# Tuning an antibody Fv against an 8-oxo-dGTP diphosphatase

The target was an 8-oxo-dGTP diphosphatase from Prolixibacteraceae, or possibly one domain of it. Enzymes of this kind hydrolyze an oxidized nucleotide before it can enter DNA.

Target sequence: MIQVTCAIIIHQGKILVAQNNESSDHPFQWEFPGGKIKSGETEEACIVREIAEELNLTVKVVEALTPVEHNYKIKAIRLIPFVCELISGKIKLNDHNAVKWVTIDELDELDLAGADKVLMQLAENRDRLKKYAGKKMH

Starting Fv: VH: EVQLQQSGPELVKPGASVKMSCKASGYTFADYRMHWVKQKPGQGLEWIGFIWALYDFIKYNEKFKGKATLTSDKSSSTAYMELSSLTSKDSAVYYCARLENELNALAYWGQGTTLTVSS VL: DVLMTQTPLSLPVSLGDQASISCRSSQSDPNIIVRPSVEWYLQKPGQSPKLLIYKISNRFSGVPDRFSGSGSGTDFTLKISRVEAEDLGVYYCFQLFRLPLTFGGGTKLEIK

Folding the sequences together gives this model.
């Protein structure tokens, strides 16, 4: 079971999603950006590091959501989500093909990677996320 | 060395289906995406889709959904494309091409399969 | 869809001339930030396309140094410093960063 963190980055009521590049295990699918935890690294430290490396952004962890497990054909992952606040930085894409800011309902229209889709199918995760992103939906 | 050998030319009637092949050698077939590209006589190139056998992952150009079906056979290292409900608009050369992951580029191409749809 | 627009469509040259081919990607959804990139291919008559340039400016193995690629944002250029007979054919730009993947319309490099 591979432990992978992801950041659900909130800014002005919207969520940042990133599109995997063609070399990814999930080419052209959308995801919440993140990565694998290094030896001796806390989950929160991992998120801050990965987002800085991938997107050139500084974020602060606000709340952990409920992890999910997902079986891809050759590997299984445990996806560990953190709601994050955007603190500073100008987006620079170092690995992903694209990013965009979406509402929580727009997530349902995206071709999300399997684990990210399962993460958003959990009612408790969606309900908790609505505190940060869904208020503009009304 | 990477080689992509495509099946021979096809002459078919409108309304039929055809299944063409692209046999790969010189690498681990399942690890790389196989793309398919259409070129009508005297015209440019049009991307059809790709298949990634490792994950059974397939992406289609929306224009070709329902027209093209991509499959593969890992044991024979062969990618297939089936074209259905053929019309004269489907007459073209069809290429397979392997994505080179480190380059993010279609570095290796098959020789092409010519499809002629004629009365 | 990202539309790749090549100019010119036909480029007559004399051997030894410099050639320059332009490729412009369309701007898509303004709510999407992209990392744009382009590849260049040469297709000679009766042959499959051959990769020349990847990731805007990197020459593929075996490609002569008279070929160079440049560009950023939406504007990309392929240059051939001194055209040789073996360089004649149709040049295509190609983007691989947004679905559906798209080729430019082609530029035919031919003798005056």
């Amino acid at each position: 079971m591979i432990q992978v963190t992801c950041a659900i980055i909130i800014h002005q009521g919207k969520i940042l999603v990133a599109q995997n590049n063609e070399s990814s295990d999930h080419p052209f699918q959308w995801e919440f950006p993140g990565g694998k935890i290094k030896s001796g690294e806390t989950e929160e430290a991992c998120i801050v590091r990965e987002i800085a490396e991938e997107l050139n952004l500084t974020v602060k962890v606000v709340e952990a959501l409920t992890p999910v497990e997902h079986n891809y054909k050759i590997k299984a992952i445990r996806l560990i989500p953190f709601v994050c606040e955007l603190i500073s930085g100008k987006i620079k894409l170092n690995d992903h093909n694209a990013v965009k800011w979406v509402t929580i309902d727009e997530l349902d229209e995206l071709d999300l990677a399997g684990a990210d889709k399962v993460l958003m199918q959990l009612a408790e995760n969606r309900d908790r996320l609505k505190k940060y992103a869904g208020k503009k939906m009304h | 060395e990477v080689q992509l050998q495509q099946s021979g030319p096809e002459l078919v009637k409108p309304g039929a289906s055809v299944k063409m092949s692209c046999k790969a050698s010189g690498y681990t077939f399942a690890d790389y995406r196989m793309h398919w590209v259409k070129q009508k006589p005297g015209q440019g190139l049009e991307w059809i889709g790709f298949i990634w056998a490792l994950y059974d992952f397939i992406k289609y150009n929306e224009k070709f959904k329902g027209k093209a079906t991509l499959t593969s056979d890992k044991s024979s290292s062969t990618a297939y494309m089936e074209l259905s409900s053929l019309t004269s608009k489907d007459s073209a050369v069809y290429y397979c091409a392997r994505l080179e992951n480190e380059l993010n580029a279609l570095a290796y191409w098959g020789q092409g399969t010519t499809l002629t749809v004629s009365s | 869809d990202v539309l790749m627009t090549q100019t010119p469509l036909s480029l007559p040259v004399s051997l030894g001339d410099q050639a320059s081919i332009s490729c412009r990607s369309s701007q898509s959804d303004p709510n999407i930030i992209v990392r744009p990139s382009v590849e260049w291919y040469l297709q000679k008559p009766g042959q499959s396309p051959k990769l020349l340039i990847y990731k805007i400016s990197n020459r593929f193995s075996g490609v002569p140094d008279r070929f160079s690629g440049s560009g950023s944002g939406t504007d990309f250029t392929l240059k051939i410093s001194r055209v040789e007979a073996e360089d004649l054919g149709v040049y295509y730009c190609f983007q691989l960063f947004r679905l559906p993947l798209t080729f430019g319309g082609g530029t035919k490099l031919e003798i005056k």

The site centered on the target's N21–P27 loop and its flanking strands. It also included the Y72–K75 loop, the stretch from I91 to K100, and D111. Numbering is sequential along each chain rather than in an antibody scheme. Fv residues are marked heavy or light, and all others belong to the target.

Every structure and outcome here was computed, and none was checked by experiment. Each trial changed the running best and was compared with it.

## CDR-H2 and CDR-L3

Trial 1 was heavy W52→Y in CDR-H2, where the tryptophan had rested against S24, D25 and P27. The variant ranked better and became the running best. Tyrosine kept D25 and P27 but gave up S24, while nearby heavy Y55 picked up H26 and Y72. Proline packs well against aromatic faces, and the smaller ring may have preserved that pairing while letting CDR-H2 settle closer.

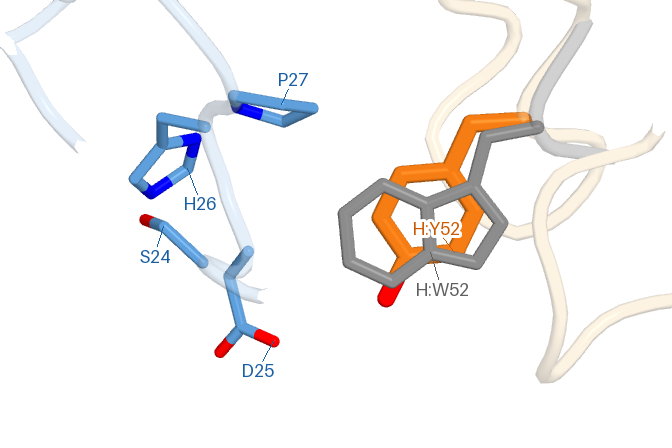
Heavy W52→Y beside target S24, D25, H26 and P27, with the old side chain in gray, the new one in orange and target residues in blue. These views use one predicted model apiece and draw its polar contacts as dashes; the text goes by what most predictions agree on, which may be fewer bonds.

Trial 2 tested light R98→Y in CDR-L3, replacing an arginine that hydrogen-bonded to Q19 and leaned on the target's A98. This was predicted to be strongly deleterious. The tyrosine lay against W30 instead, and heavy Y55 lost H26 and Y72. Light D29 gained a salt bridge with K100 and light R35 packed against N97, but these did not compensate. A rigid ring probably could not present a polar group to Q19 as a flexible chain could.

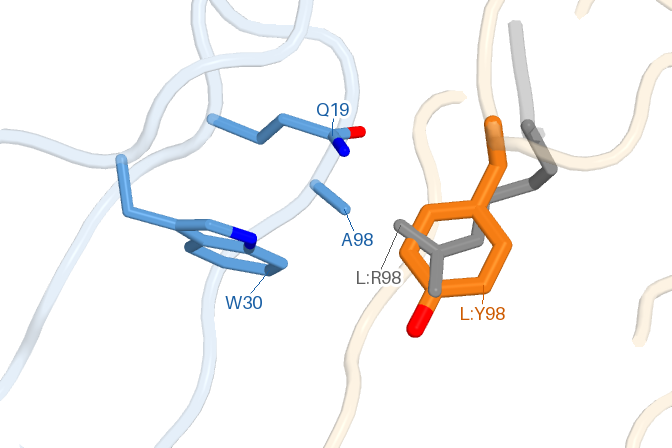
Light R98→Y with target Q19, W30 and A98.

Trial 3, heavy F57→Y, added a hydroxyl to a CDR-H2 ring that sat on P27 and Q29. The change was predicted to be neutral and was not kept. Tyrosine retained that packing and formed hydrogen bonds to the P27 backbone and to D111. Such bonds may only have repaid the cost of taking polar groups out of water.

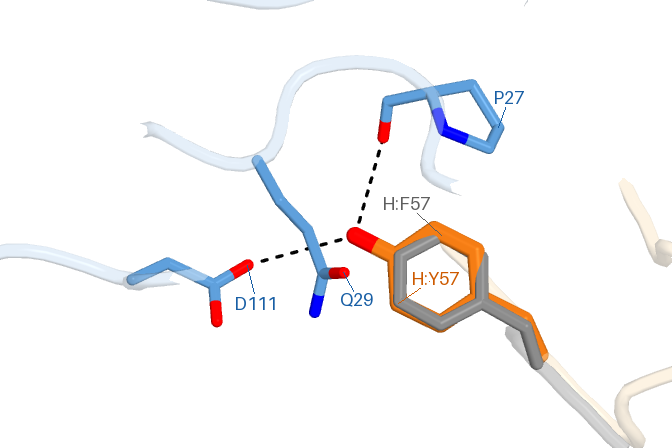
Heavy F57→Y near target P27, Q29 and D111.

In trial 4 the mutation was light F97→L. The CDR-L3 phenylalanine had packed on the target's N97 and hydrogen-bonded to it through its own backbone. The variant ranked about the same, so phenylalanine stayed. Leucine made the same contacts, although light R35 lost its bond to the D95 backbone. The ring seemed dispensable, as one might expect where the hydrogen bond comes from the main chain.

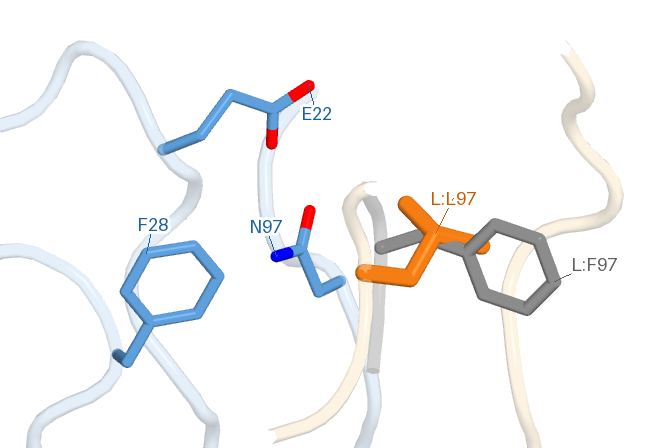
Light F97→L alongside target E22, F28 and N97.

Trial 5 made heavy Y52→M, exchanging the ring on D25 and P27 for a flexible thioether. The result was a much poorer predicted binder. The complex could not be modelled reliably, leaving no new contacts to interpret. Since both tryptophan and tyrosine had supported an interface, the likely loss was a flat aromatic surface against the proline.

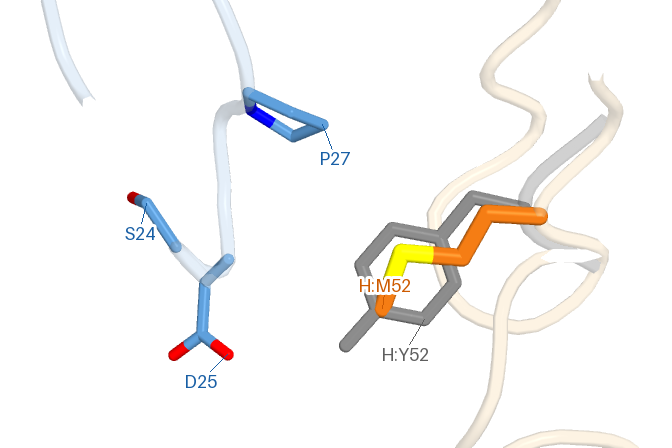
Heavy Y52→M with target S24, D25 and P27.

## CDR-L1 and the heavy-chain loops

Trial 6 took up light R35→S in CDR-L1. The arginine had packed on L93, hydrogen-bonded to the backbone of D95 and H96, and paired main chain to main chain with N97. Serine ranked far worse. It kept the L93 contact and the N97 pairing but no longer reached D95 or H96. A long, positive side chain probably suited this loop, with its aspartate and available carbonyls, and serine offered neither length nor charge.

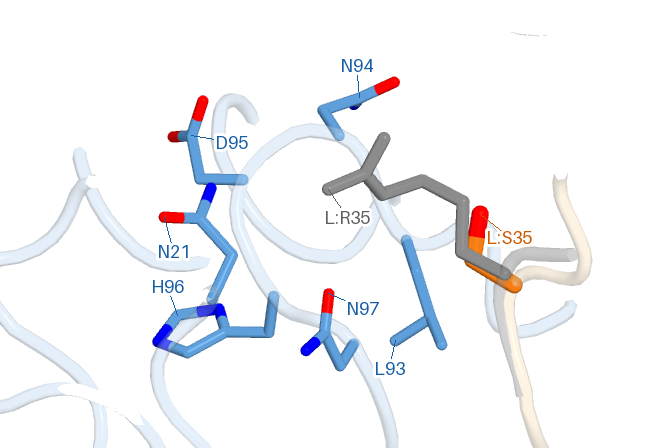
Light R35→S among target N21, L93, N94, D95, H96 and N97.

Trial 7 was heavy N101→Y, at a CDR-H3 residue whose backbone hydrogen-bonded to S23. It was predicted to be harmful. Yet that bond survived, the ring added packing on S23, and heavy R33 gained a bond to the S24 backbone. The contacts did not explain the drop.

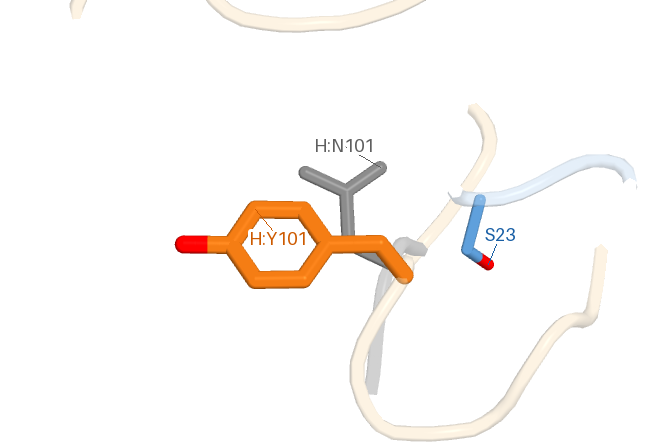
Heavy N101→Y next to target S23.

Trial 8 introduced heavy F50→Y, where the CDR-H2 phenylalanine had nestled against P27 and F28. This ranked far worse, and no trustworthy binding geometry emerged. Perhaps the hydroxyl had no room or no partner in that nonpolar patch. The same substitution had been tolerated at heavy 57, where it found polar partners.

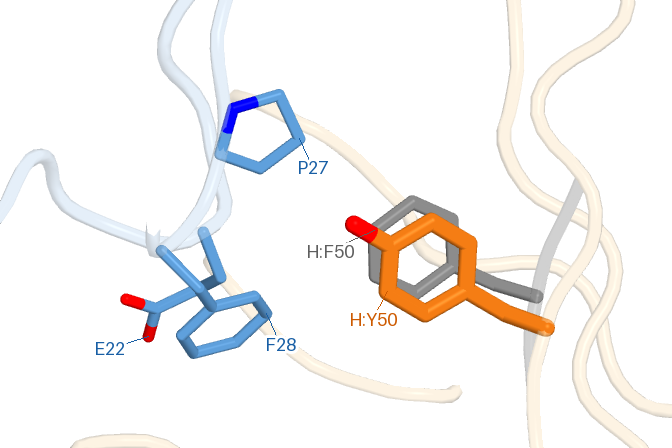
Heavy F50→Y with target E22, P27 and F28.

Trial 9, heavy Y52→L, put a branched aliphatic chain in place of the ring touching D25 and P27. The mutation was predicted to be highly deleterious. As with methionine, the placement of the Fv became too uncertain to read. Together the variants suggested that hydrophobicity alone was insufficient here and that the aromatic shape mattered.

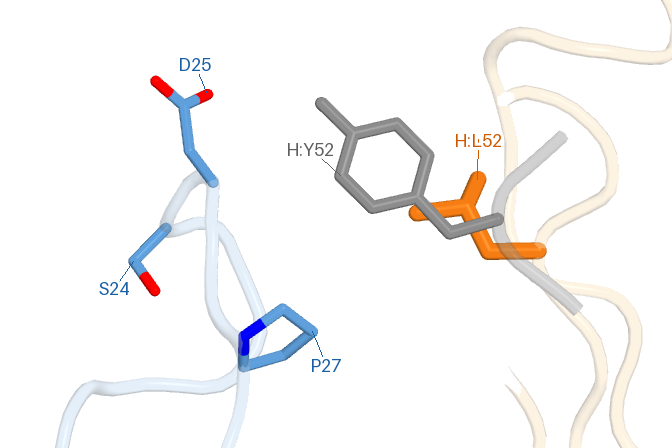
Heavy Y52→L beside target S24, D25 and P27.

Trial 10 tested heavy N104→R in CDR-H3. The asparagine had packed on E22 and hydrogen-bonded to S23. Arginine gave a better predicted binder, which became the running best and carried heavy W52→Y/N104→R forward. It gave up the S23 bond but packed on N21 and E22 and formed a salt bridge with D95. The gain plausibly came from placing a long, positive chain near the acidic E22 and D95.

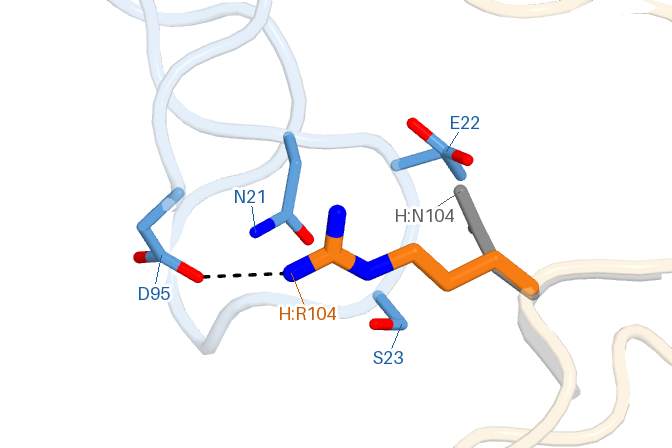
Heavy N104→R with target N21, E22, S23 and D95.

## The light chain along the target's 91–100 stretch

Trial 11 was light L96→F, enlarging a CDR-L3 side chain that touched E22. The variant ranked worse. Phenylalanine still met E22, and its backbone bonded to N97 while that of light F97 stopped doing so. Light R35 lost its bond to the D95 backbone, and heavy R33 gained one to the E22 backbone. The extra bulk may have nudged the loops out of their preferred fit, though no single contact clearly accounted for the result.

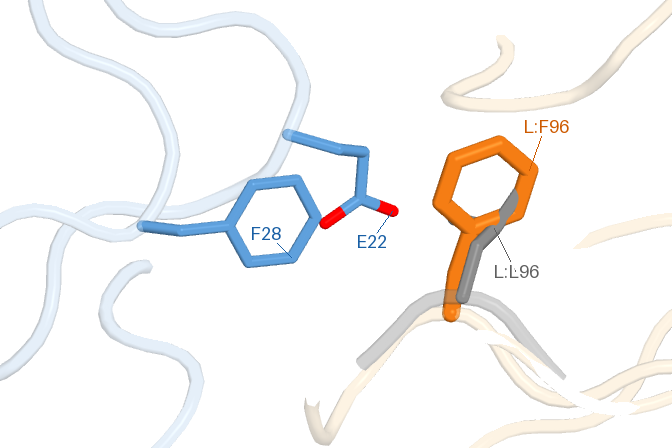
Light L96→F near target E22 and F28.

Trial 12 tried light R35→K. In the running best, this arginine contacted L93 and the backbone of D95 and H96, and bonded to N97 beyond their main-chain pairing. Lysine was predicted to be harmless but no better, so arginine remained. It kept the L93 packing and N97 pairing, and its other hydrogen bonds gave way to a bond with the L93 backbone. Heavy R104 switched its salt bridge from D95 to E22 and also bonded to N97. Set beside serine, this suggested that charge and reach mattered more than the exact bonding partners.

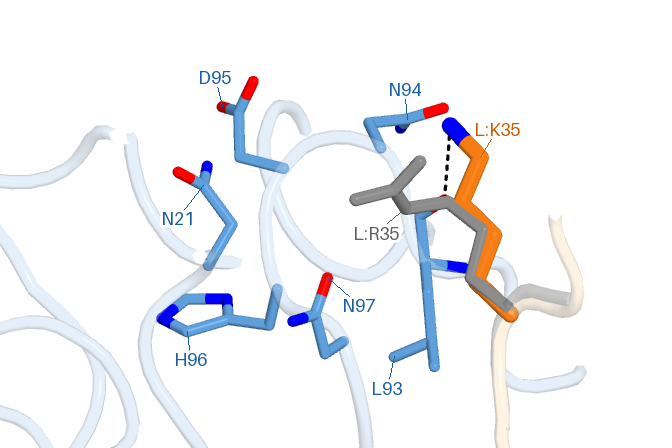
Light R35→K among target N21, L93, N94, D95, H96 and N97.

Trial 13, light N31→G, removed a CDR-L1 side chain that only grazed V99 and K100. The ranking was essentially unchanged, and the mutation was left out. Glycine stayed at the fringe of V99, K100 and the target's W101, while light F97 lost its backbone bond to N97. The asparagine had apparently contributed little.

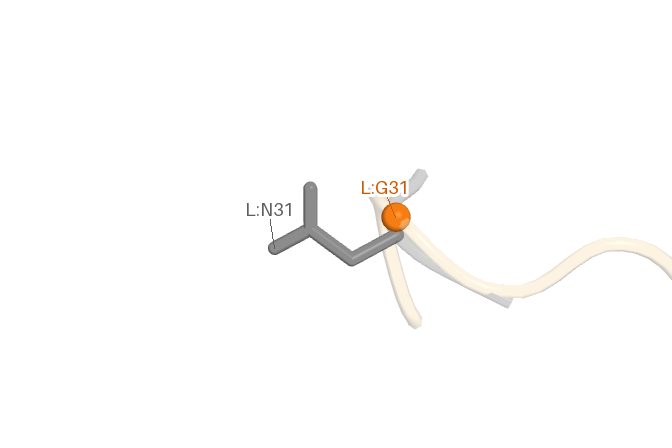
Light N31→G, with no target residue close enough to be drawn.

Trial 14 placed light R35→Y where arginine had engaged L93, D95, H96 and N97. This was predicted to be very harmful. Like serine, tyrosine retained only the L93 packing and the main-chain pairing with N97. Heavy R33 gained a bond to the E22 backbone, and heavy R104 moved from D95 to E22 and N97. That move had also occurred with lysine, so it was an unlikely cause. Positive charge on a flexible chain best separated the tolerated residues from the others.

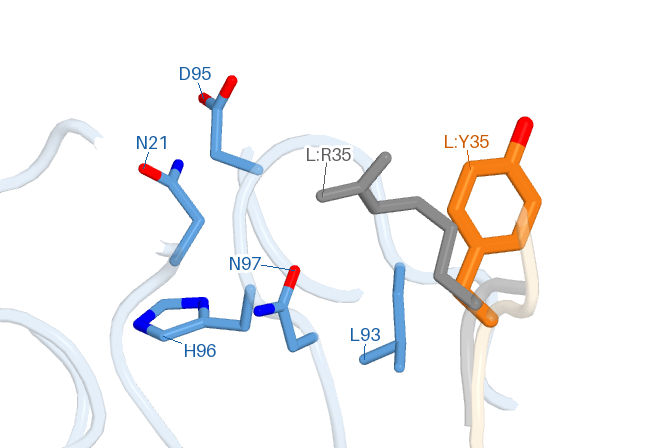
Light R35→Y with target N21, L93, D95, H96 and N97.

Trial 15 made light R98→Q, changing the side chain that hydrogen-bonded to Q19. The effect was predicted to be neutral, and arginine was retained. Glutamine preserved the bond without carrying a charge. Given that tyrosine had lost the bond and ranked far worse, this position appeared to need a flexible polar partner for Q19, charged or not.

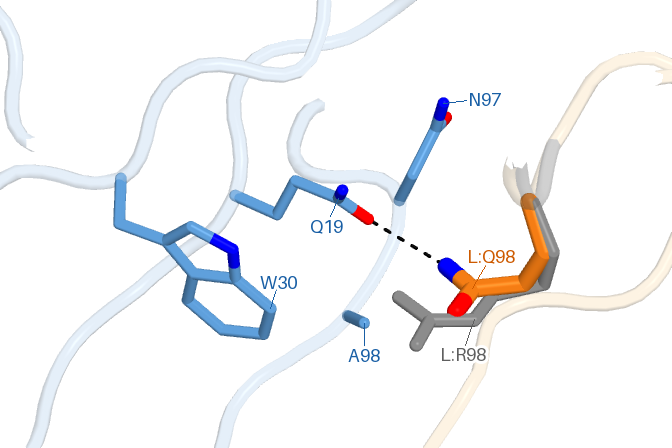
Light R98→Q beside target Q19, W30, N97 and A98.

Trial 16 was light I32→V, trimming a CDR-L1 residue that lay against K100. It ranked level with the running best and was not adopted. Valine still packed on K100, and light R35 lost its bond to the D95 backbone at no evident cost. The shorter branched side chain presumably covered enough of the lysine.

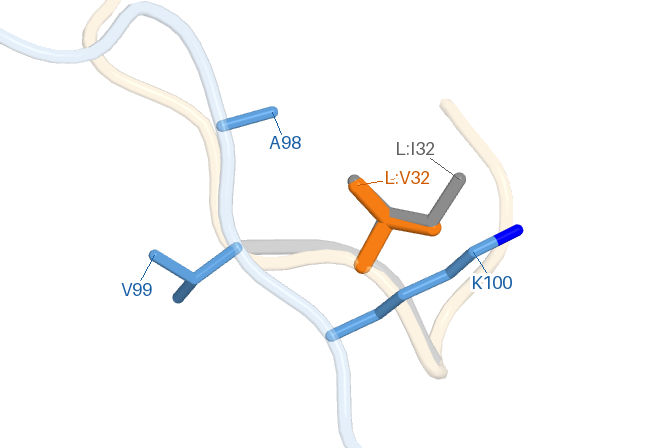
Light I32→V near target A98, V99 and K100.

## The whole interface

The overall best was the design from trial 10, heavy W52→Y/N104→R, with the light chain unchanged. It ranked far better than the starting Fv, and its interface was predicted with confidence.

Final Fv: VH: EVQLQQSGPELVKPGASVKMSCKASGYTFADYRMHWVKQKPGQGLEWIGFIYALYDFIKYNEKFKGKATLTSDKSSSTAYMELSSLTSKDSAVYYCARLENELRALAYWGQGTTLTVSS VL: DVLMTQTPLSLPVSLGDQASISCRSSQSDPNIIVRPSVEWYLQKPGQSPKLLIYKISNRFSGVPDRFSGSGSGTDFTLKISRVEAEDLGVYYCFQLFRLPLTFGGGTKLEIK

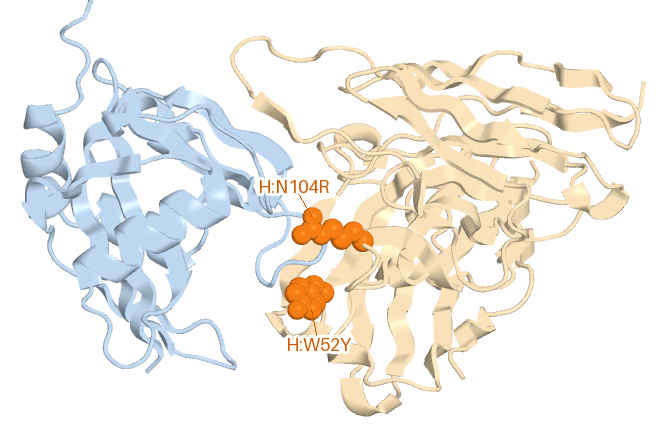
The whole final complex, with the target in pale blue, the Fv in pale orange and the side chains that differ from the start as orange spheres.

## What this target wants from a binder

Around P27, the predictions favored aromatic rings. Heavy 52 did best with tyrosine, ahead of tryptophan and far ahead of methionine or leucine. Heavy 50, which also met F28, strongly preferred phenylalanine to tyrosine, while heavy 57 accepted either.

Near E22 and the L93–N97 loop, they favored long, positive side chains: arginine at heavy 104 and arginine or lysine at light 35. Opposite Q19, light 98 suited a flexible hydrogen-bonding residue, either arginine or glutamine. Light 31, 32 and 97 tolerated the smaller residues tried. Other modelled contacts went untested, including the salt bridges from heavy D56 to K73 and heavy K59 to D111, and the backbone pairing of light I33 with V99.

The predictions argued against losing the ring at heavy 52, adding a hydroxyl at heavy 50, or removing the charge at light 35. They also disfavored tyrosine at light 98 and heavy 101, and phenylalanine at light 96. Extra contacts alone did not ensure a better predicted binder, and the favored mutations appeared to match local shape and charge: a ring against the proline and a positive chain beside the acidic residues.